# Antibody side-chain swaps against a DUF5678 domain-containing protein

The target is a DUF5678 domain-containing protein from Chloroflexota.

Target sequence: MAKPAAQKKTIVEPDLTPYAGRWVAIVRGAITGVGASEQDARLASKYQRPKEEPSVVFVPEELSKRE

Starting antibody Fv, with heavy and light chains each numbered sequentially: VH: EVQLVQSGAELKKPGESLKISCKASGYDFTKRSIVWVRQMPGEGLEWMGSIYPKNSKTRYSLSFEGRVTFSVDKSTTTAYLQWSSLKVSDSAIYYCARNVVLSRYLVYFDPWGQGTLVTVSS VL: DIVMTQSPSSLSASVGDRVTITCRASQSIHQLLNWYQQKPGKAPKVLIYAANILLSGIPSRFSGSGSGSHFTLTISSLQPEDFATYYCQETSDSPPVTFGQGTKVEIK

In silico complex, binder last:
């Protein structure tokens, strides 16, 4: 008898905590570049994986009272 | 593999109490919050709140504060959602999910339980 | 409070179509937006976090873009298994989090 399927997860995404305040480039769940700007992270990723387009995200720090 | 398994569907009358469960496995239950999400028939997703199992700290959406209670049992790695007095308007599907934290604000819900259908009718 | 508004509320499309769904936030949320897929009778499933990062195991026909207050989810070539309701979720206000109202993608 088939029971209702609960979701199962075995793949983990990378911990981004070490990169707070920096830009991180990611290709297929792997960190491929880190930089002080979006462009720096993207270029680092392109150097390592020249044929792949990374997704680039700023890793937030604690927001200030006015941010 | 990480999995959340919820208790079965419930058919209740207004005024009755109810406690539904969400059994977690495959990860350290004390290190991630469990969130509860309501989905009323034919409608979208509503965040109800969360509980952090390590210290049982809860946060409730304003819409649900005073209406429901979250709890956990660390020895069975189970989270609970309960009502002291159900209303017909509580009829919905209730999901639990694990709050994944990759860094501050970079968070998402994964995995989700299969949902518990709660029907409250006179 | 941040209000998340999705458009369209529903759409009809054929297998192979390019589908674009939008999500707007009432204030800037930077890149702090997720996309979920929910098939009938099933729990939601996260597709994308941080506006444009595809979760491992999600097909590459899904992509996300946007920053600030305007975001899109694109399915480059719609497949039969992609007929579902899609939800955006902001994470900038920790907690509570806010979901958009959903966009239902139906078979034409």
């Amino acid at each position: 008898m088939a029971k209702p399927a609960a979701q199962k997860k075995t793949i983990v995404e990378p911990d981004l905590t070490p990169y707070a305040g920096r830009w991180v480039a990611i290709v297929r769940g792997a960190i491929t570049g880190v930089g002080a700007s979006e462009q720096d992270a993207r270029l680092a990723s392109k150097y390592q994986r020249p044929k792949e387009e990374p997704s680039v995200v700023f890793v937030p720090e604690e927001l200030s009272k006015r941010e | 593999e990480v999995q959340l398994v919820q208790s079965g569907a419930e058919l209740k009358k207004p005024g009755e109490s109810l406690k539904i469960s969400c059994k977690a496995s495959g990860y350290d239950f004390t290190k991630r919050s469990i969130v509860w999400v309501r989905q009323m028939p034919g409608e979208g997703l509503e965040w109800m709140g969360s509980i952090y199992p390590k210290n049982s700290k809860t946060r409730y959406s304003l819409s649900f504060e005073g209406r429901v209670t979250f709890s956990v049992d660390k020895s069975t790695t189970t989270a609970y959602l309960q009502w002291s007095s159900l209303k017909v308007s509580d009829s919905a599907i209730y999901y639990c999910a694990r709050n994944v934290v990759l860094s501050r604000y970079l968070v998402y819900f994964d995995p989700w339980g299969q949902g518990t259908l709660v029907t409250v009718s006179s | 409070d941040i209000v998340m508004t999705q458009s369209p509320s529903s759409l009809s499309a054929s297998v192979g179509d390019r589908v674009t769904i939008t999500c707007r936030a009432s204030q800037s949320i930077h890149q702090l937006l997720n996309w979920y897929q929910q098939k009938p009778g099933k729990a939601p499933k996260v597709l994308i976090y941080a506006a444009n990062i595809l979760l491992s195991g999600i097909p590459s026909r899904f992509s996300g873009s946007g920053s600030g207050s305007h975001f899109t989810l694109t399915i480059s070539s719609l497949q039969p298994e992609d007929f579902a309701t899609y939800y955006c979720q902001e994470t900038s206000d920790s907690p509570p989090v806010t979901f958009g109202q959903g966009t239902k993608v139906e078979i034409k």

Nothing here is measured: the structures are computed, and each change in binding reflects how a model scores the predicted interface.

## Heavy S33F

Heavy S33F leaves predicted affinity about the same. Neither serine nor the much larger phenylalanine makes steady contact with the target from this CDR-H1 position, so the ring apparently has nothing to rest against. The starting design remains the current lead.

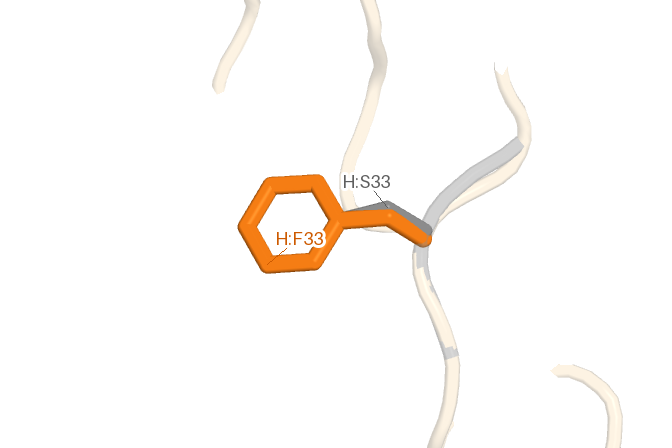
Heavy S33F, with the old side chain gray and the new one orange; target residues, blue in the close-ups, are too distant to appear here. The close-ups each come from a single predicted structure, whose polar contacts are dashed; a bond that most other predictions lack is treated as absent in the text.

## Heavy L106I + light S92L

With heavy L106I + light S92L, the modelled interaction gets stronger. In CDR-H3, Leu106 lay against target Val57, Val59 and Pro60; isoleucine keeps the proline and trades the valines for target Leu16. In CDR-L3, Ser92 had no steady partner, whereas leucine reaches target Leu63.

Light Tyr49 also gains a hydrogen bond to target Glu13, while heavy Arg104 leaves target Glu62 and heavy Asp110 loses its salt bridge to target Lys9. The new hydrophobic packing may outweigh these losses, though neither swap can be credited alone. Both enter the current lead.

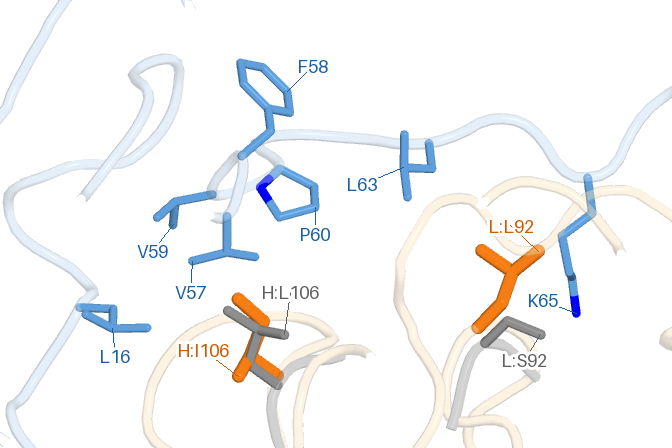
Heavy L106I + light S92L among target Leu16, Val57, Val59, Pro60 and Leu63.

## Heavy L102Y

Heavy L102Y makes predicted affinity far lower. Leu102, in CDR-H3, nestles against target Glu13 and Leu16 while its backbone hydrogen-bonds to that of target Leu16 and Thr17. With tyrosine, the model cannot place the antibody reliably. A bulky ring may not fit where two backbones run so close, and leucine stays.

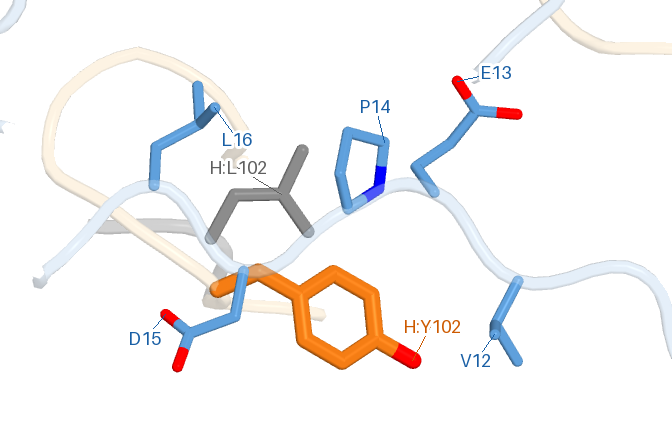
Heavy L102Y overlaid on the earlier pose, beside target Glu13, Pro14 and Leu16.

## Light Y49M + S56T

The candidate with light Y49M + S56T is far inferior by the score and has no dependable binding geometry. In the current lead, framework Tyr49 and CDR-L2 Ser56 both hydrogen-bond to target Glu13, and Ser56 also touches target Ile11. Methionine lacks tyrosine's ring and hydroxyl, while threonine adds a methyl group near the backbone. Either could disturb the hold on Glu13, and both are dropped.

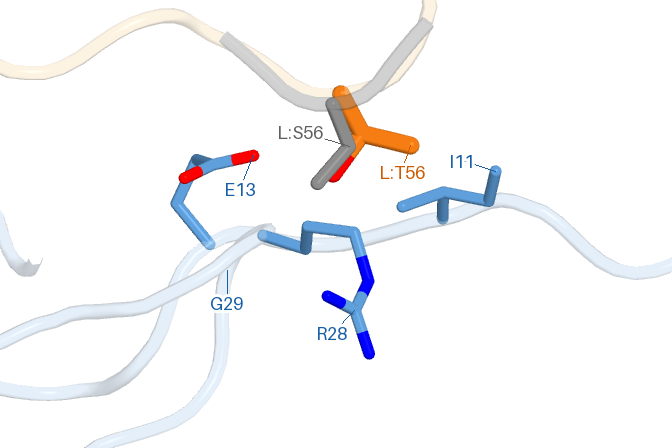
Light S56T overlaid on the earlier pose, near target Ile11 and Glu13.

## Light D93F

Light D93F leaves the modelled interaction essentially unchanged. Asp93 in CDR-L3 has no steady partner, and phenylalanine reaches target Lys65. That lysine lies near the end of the target chain, where a contact may be too exposed to add much. The swap is not kept.

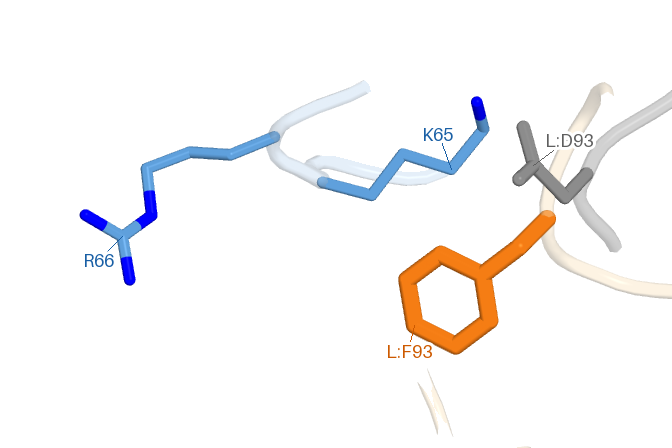
Light D93F beside target Lys65 and Arg66.

## Heavy S103W + light A50Y

For heavy S103W + light A50Y, predicted affinity is much lower, and the docking becomes uncertain. Both original residues are small and sit directly against the target: Ser103 of CDR-H3 on target Leu16, and Ala50 of CDR-L2 on target Val57. Large aromatic rings probably crowd one or both sites, so the current lead stands.

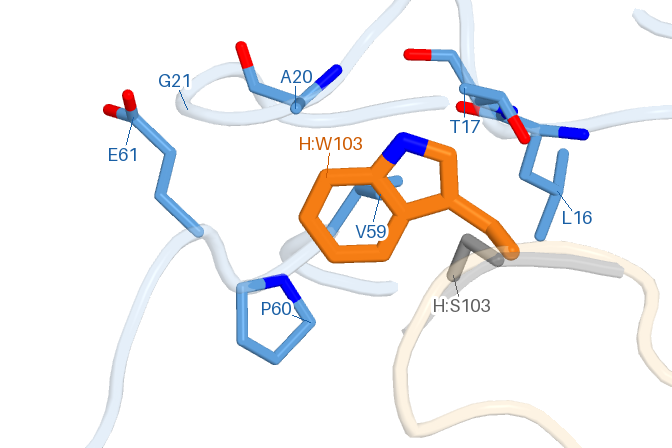
Heavy S103W overlaid on the earlier pose, near target Leu16, Thr17, Val59 and Pro60.

## Heavy Y105L

Heavy Y105L is superior by the score. Tyr105 in CDR-H3 touched target Pro60, Glu62 and Leu63 and hydrogen-bonded to the Leu63 backbone. Leucine keeps only Pro60, and the pose shifts.

Heavy Ser103 now meets target Thr17, while heavy Arg104 hydrogen-bonds to the backbone of target Glu61 and rests on target Leu63. Light His30 and Leu92 lose that leucine, and heavy Leu102 gives up one hydrogen bond to target Thr17, though the backbone pairing remains. The smaller side chain may let its neighbors settle more favorably. This candidate becomes the current lead.

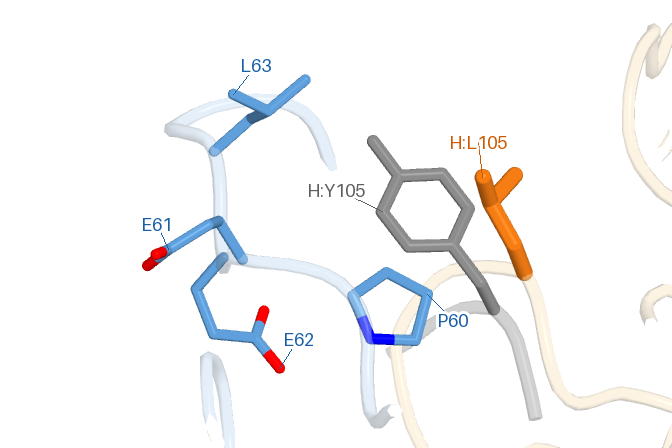
Heavy Y105L beside target Pro60, Glu61, Glu62 and Leu63.

## Heavy Y108V

After heavy Y108V, the modelled interaction gets far weaker and no convincing pose emerges. Tyr108 only grazes target Glu13, so direct contacts do not explain a loss this large. Its ring may support CDR-H3 in a way that valine cannot. Tyrosine is retained.

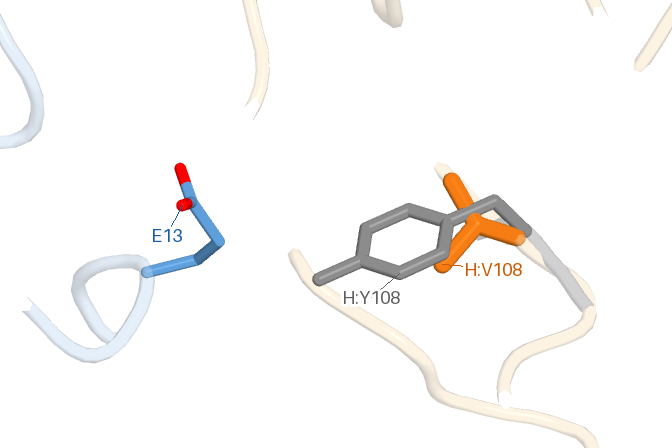
Heavy Y108V overlaid on the earlier pose, near target Glu13.

## Heavy S33G + light Y49R

Heavy S33G + light Y49R gives far lower predicted affinity, with no trustworthy placement on the target. Heavy Ser33 has no steady contact, although glycine could loosen its loop. Light Tyr49 lies against target Glu13, where arginine might seem a natural charge partner. As with the methionine candidate, losing the ring is a plausible cause, but neither candidate changes position 49 alone. Both swaps are discarded.

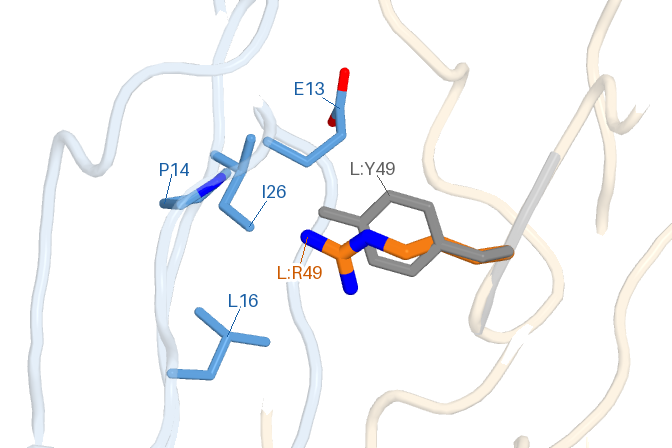
Light Y49R overlaid on the earlier pose, near target Glu13, Pro14, Leu16 and Ile26.

## Heavy L102I + light L55M

The pair heavy L102I + light L55M is inferior by the score. Isoleucine keeps the packing and backbone bond with target Leu16, but loses target Glu13 and the backbone bond to target Thr17. In CDR-L2, Met55 touches target Glu13 just as leucine did.

Light Asn52 gains a hydrogen bond to the backbone of target Val56, but heavy Ile106 loses target Leu16, light Ala50 loses target Val57, and light Ile53 loses target Ser55. Branching close to the backbone may spoil the fit at heavy 102, though methionine could share the blame. The current lead is unchanged.

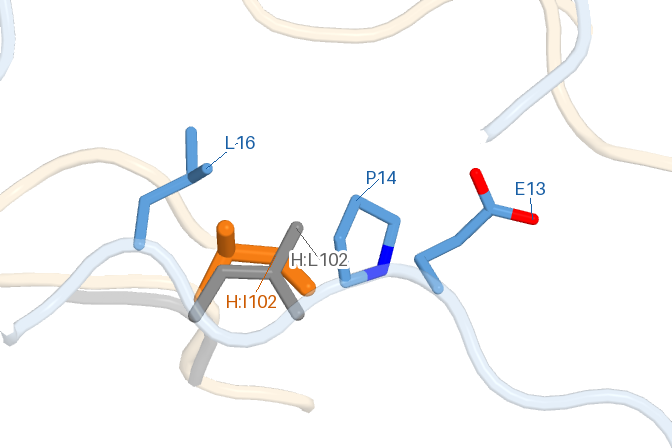
Heavy L102I beside target Glu13, Pro14 and Leu16, with the earlier binder overlaid on the new pose.

## Light Q31L + S94W

Predicted affinity is much lower with light Q31L + S94W, and the model finds no settled pose. Gln31 in CDR-L1 touches target Val57 and hydrogen-bonds to the backbone of target Val56 and Phe58. Leucine has no side-chain amide to make those bonds, a likely cost. Tryptophan also adds bulk in CDR-L3, where Ser94 had no steady contact. Neither is carried forward.

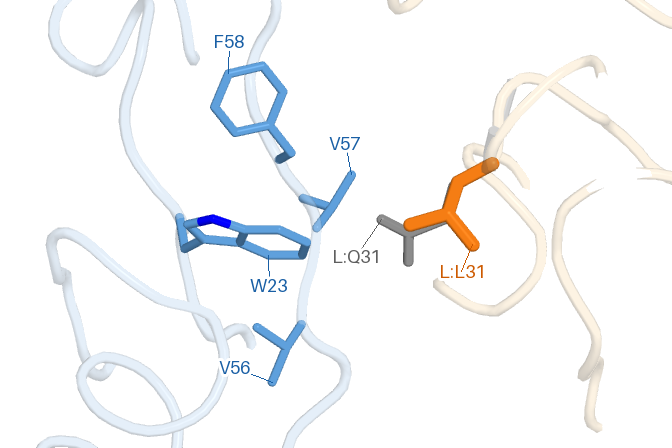
Light Q31L overlaid on the earlier pose, near target Trp23, Val56, Val57 and Phe58.

## Heavy P111T + light D93S

With heavy P111T + light D93S, predicted affinity is higher. Neither position, in CDR-H3 and CDR-L3 respectively, steadily touches the target before or after the swap, yet the pose shifts. Heavy Val2 and Tyr27 now meet target Thr10, and heavy Arg32 meets target Ile11. Light Ser56 loses Ile11 and one hydrogen bond to target Glu13.

The benefit seems indirect. Replacing proline may relax the base of CDR-H3, but removing aspartate's charge could also matter. Both swaps join the current lead.

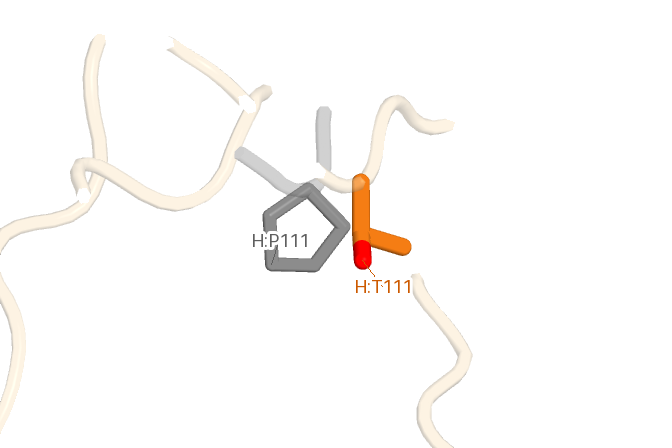
Heavy P111T, with no target residue near enough to be drawn.

## Heavy L102R

Heavy L102R makes the modelled interaction weaker. Arginine preserves leucine's packing on target Glu13 and Leu16 and the backbone bonds to target Leu16 and Thr17, but forms no salt bridge with Glu13. Light Tyr49 and Ser56 gain hydrogen bonds to that glutamate, while heavy Val2, Tyr27 and Arg32 let go of target Thr10 and Ile11. Those more distant losses may explain the decline. Leucine stays.

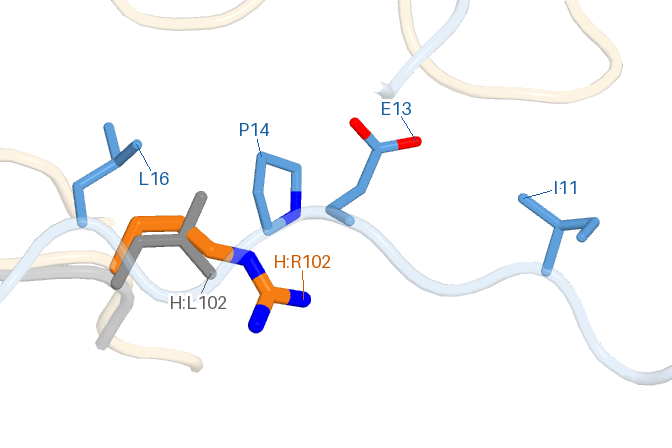
Heavy L102R beside target Ile11, Glu13, Pro14 and Leu16.

## Light Q31V + S56Y

By the score, light Q31V + S56Y is far inferior, and its position on the target is unresolved. Valine, like leucine before it, cannot reproduce the hydrogen bonds from Gln31 to the target strand. Tyrosine may also crowd the spot where Ser56 touches target Val12 and bonds through its backbone to target Glu13. The two effects cannot be separated, and the candidate is set aside.

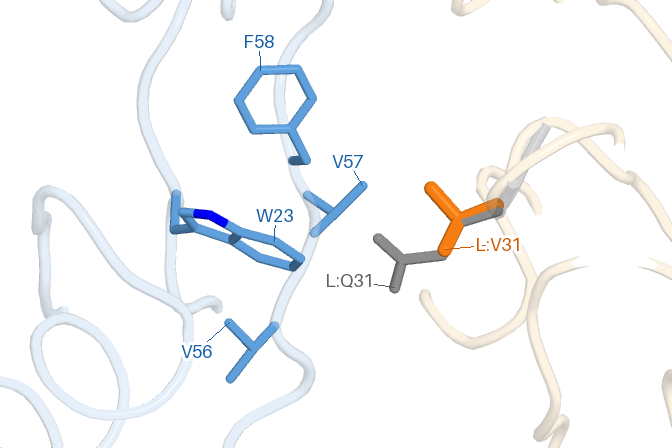
Light Q31V overlaid on the earlier pose, near target Trp23, Val56, Val57 and Phe58.

## Heavy I106L + light T91S

The modelled interaction gets much weaker with heavy I106L + light T91S. Leucine returns to target Val57 and Val59, keeping Pro60 but giving up Leu16, and the heavy-chain contacts with target Thr10 and Ile11 disappear. Light position 91, in CDR-L3, has no steady target contact as either residue. This is consistent with a preference for isoleucine at heavy 106, although T91S could act indirectly. The current lead stands.

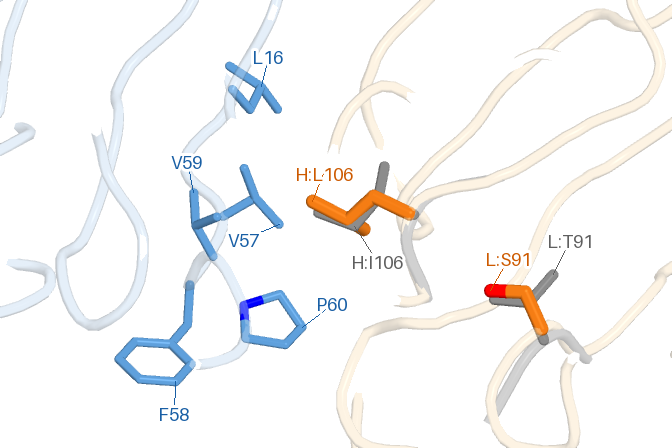
Heavy I106L + light T91S, with target Leu16, Val57, Phe58, Val59 and Pro60.

## What the predictions favor

The best design carries heavy Y105L + L106I + P111T and light S92L + D93S. It is far superior to the start by the score, and its interface is predicted with confidence.

Final sequence: VH: EVQLVQSGAELKKPGESLKISCKASGYDFTKRSIVWVRQMPGEGLEWMGSIYPKNSKTRYSLSFEGRVTFSVDKSTTTAYLQWSSLKVSDSAIYYCARNVVLSRLIVYFDTWGQGTLVTVSS VL: DIVMTQSPSSLSASVGDRVTITCRASQSIHQLLNWYQQKPGKAPKVLIYAANILLSGIPSRFSGSGSGSHFTLTISSLQPEDFATYYCQETLSSPPVTFGQGTKVEIK

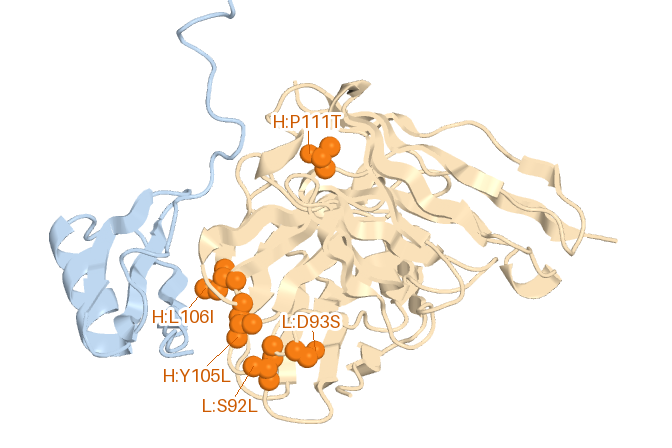
The final complex, with the target pale blue, the binder pale orange and side chains changed from the start as orange spheres.

Along the target loop from Glu13 to Thr17, the predictions favor leucine at heavy 102, paired backbone to backbone, with a small serine at heavy 103. Isoleucine at heavy 106 spans target Leu16 and Pro60. Leucine is preferred to tyrosine at heavy 105, with heavy Arg104 holding target Glu61 to Leu63.

On the target strand from Ser55 to Phe58, the favored design offers backbone hydrogen bonds through light Gln31 and Asn52, and compact hydrophobic surfaces through light Ala50 and Ile53. Light Tyr49, Leu55 and Ser56 surround target Glu13. Target Thr10 and Ile11 are held by heavy Val2, Tyr27, Arg32, Arg98 and Val100, and both candidates that shed the first three of these contacts have lower predicted affinity.

The predictions argue against tyrosine or arginine at heavy 102 and against shrinking heavy Tyr108 to valine. Less certainly, because the swaps come in pairs, they discourage replacing light Tyr49, making light 31 hydrophobic, or enlarging heavy 103, light 50 and light 56. Phenylalanine at the periphery, at heavy 33 or light 93, brings no predicted gain.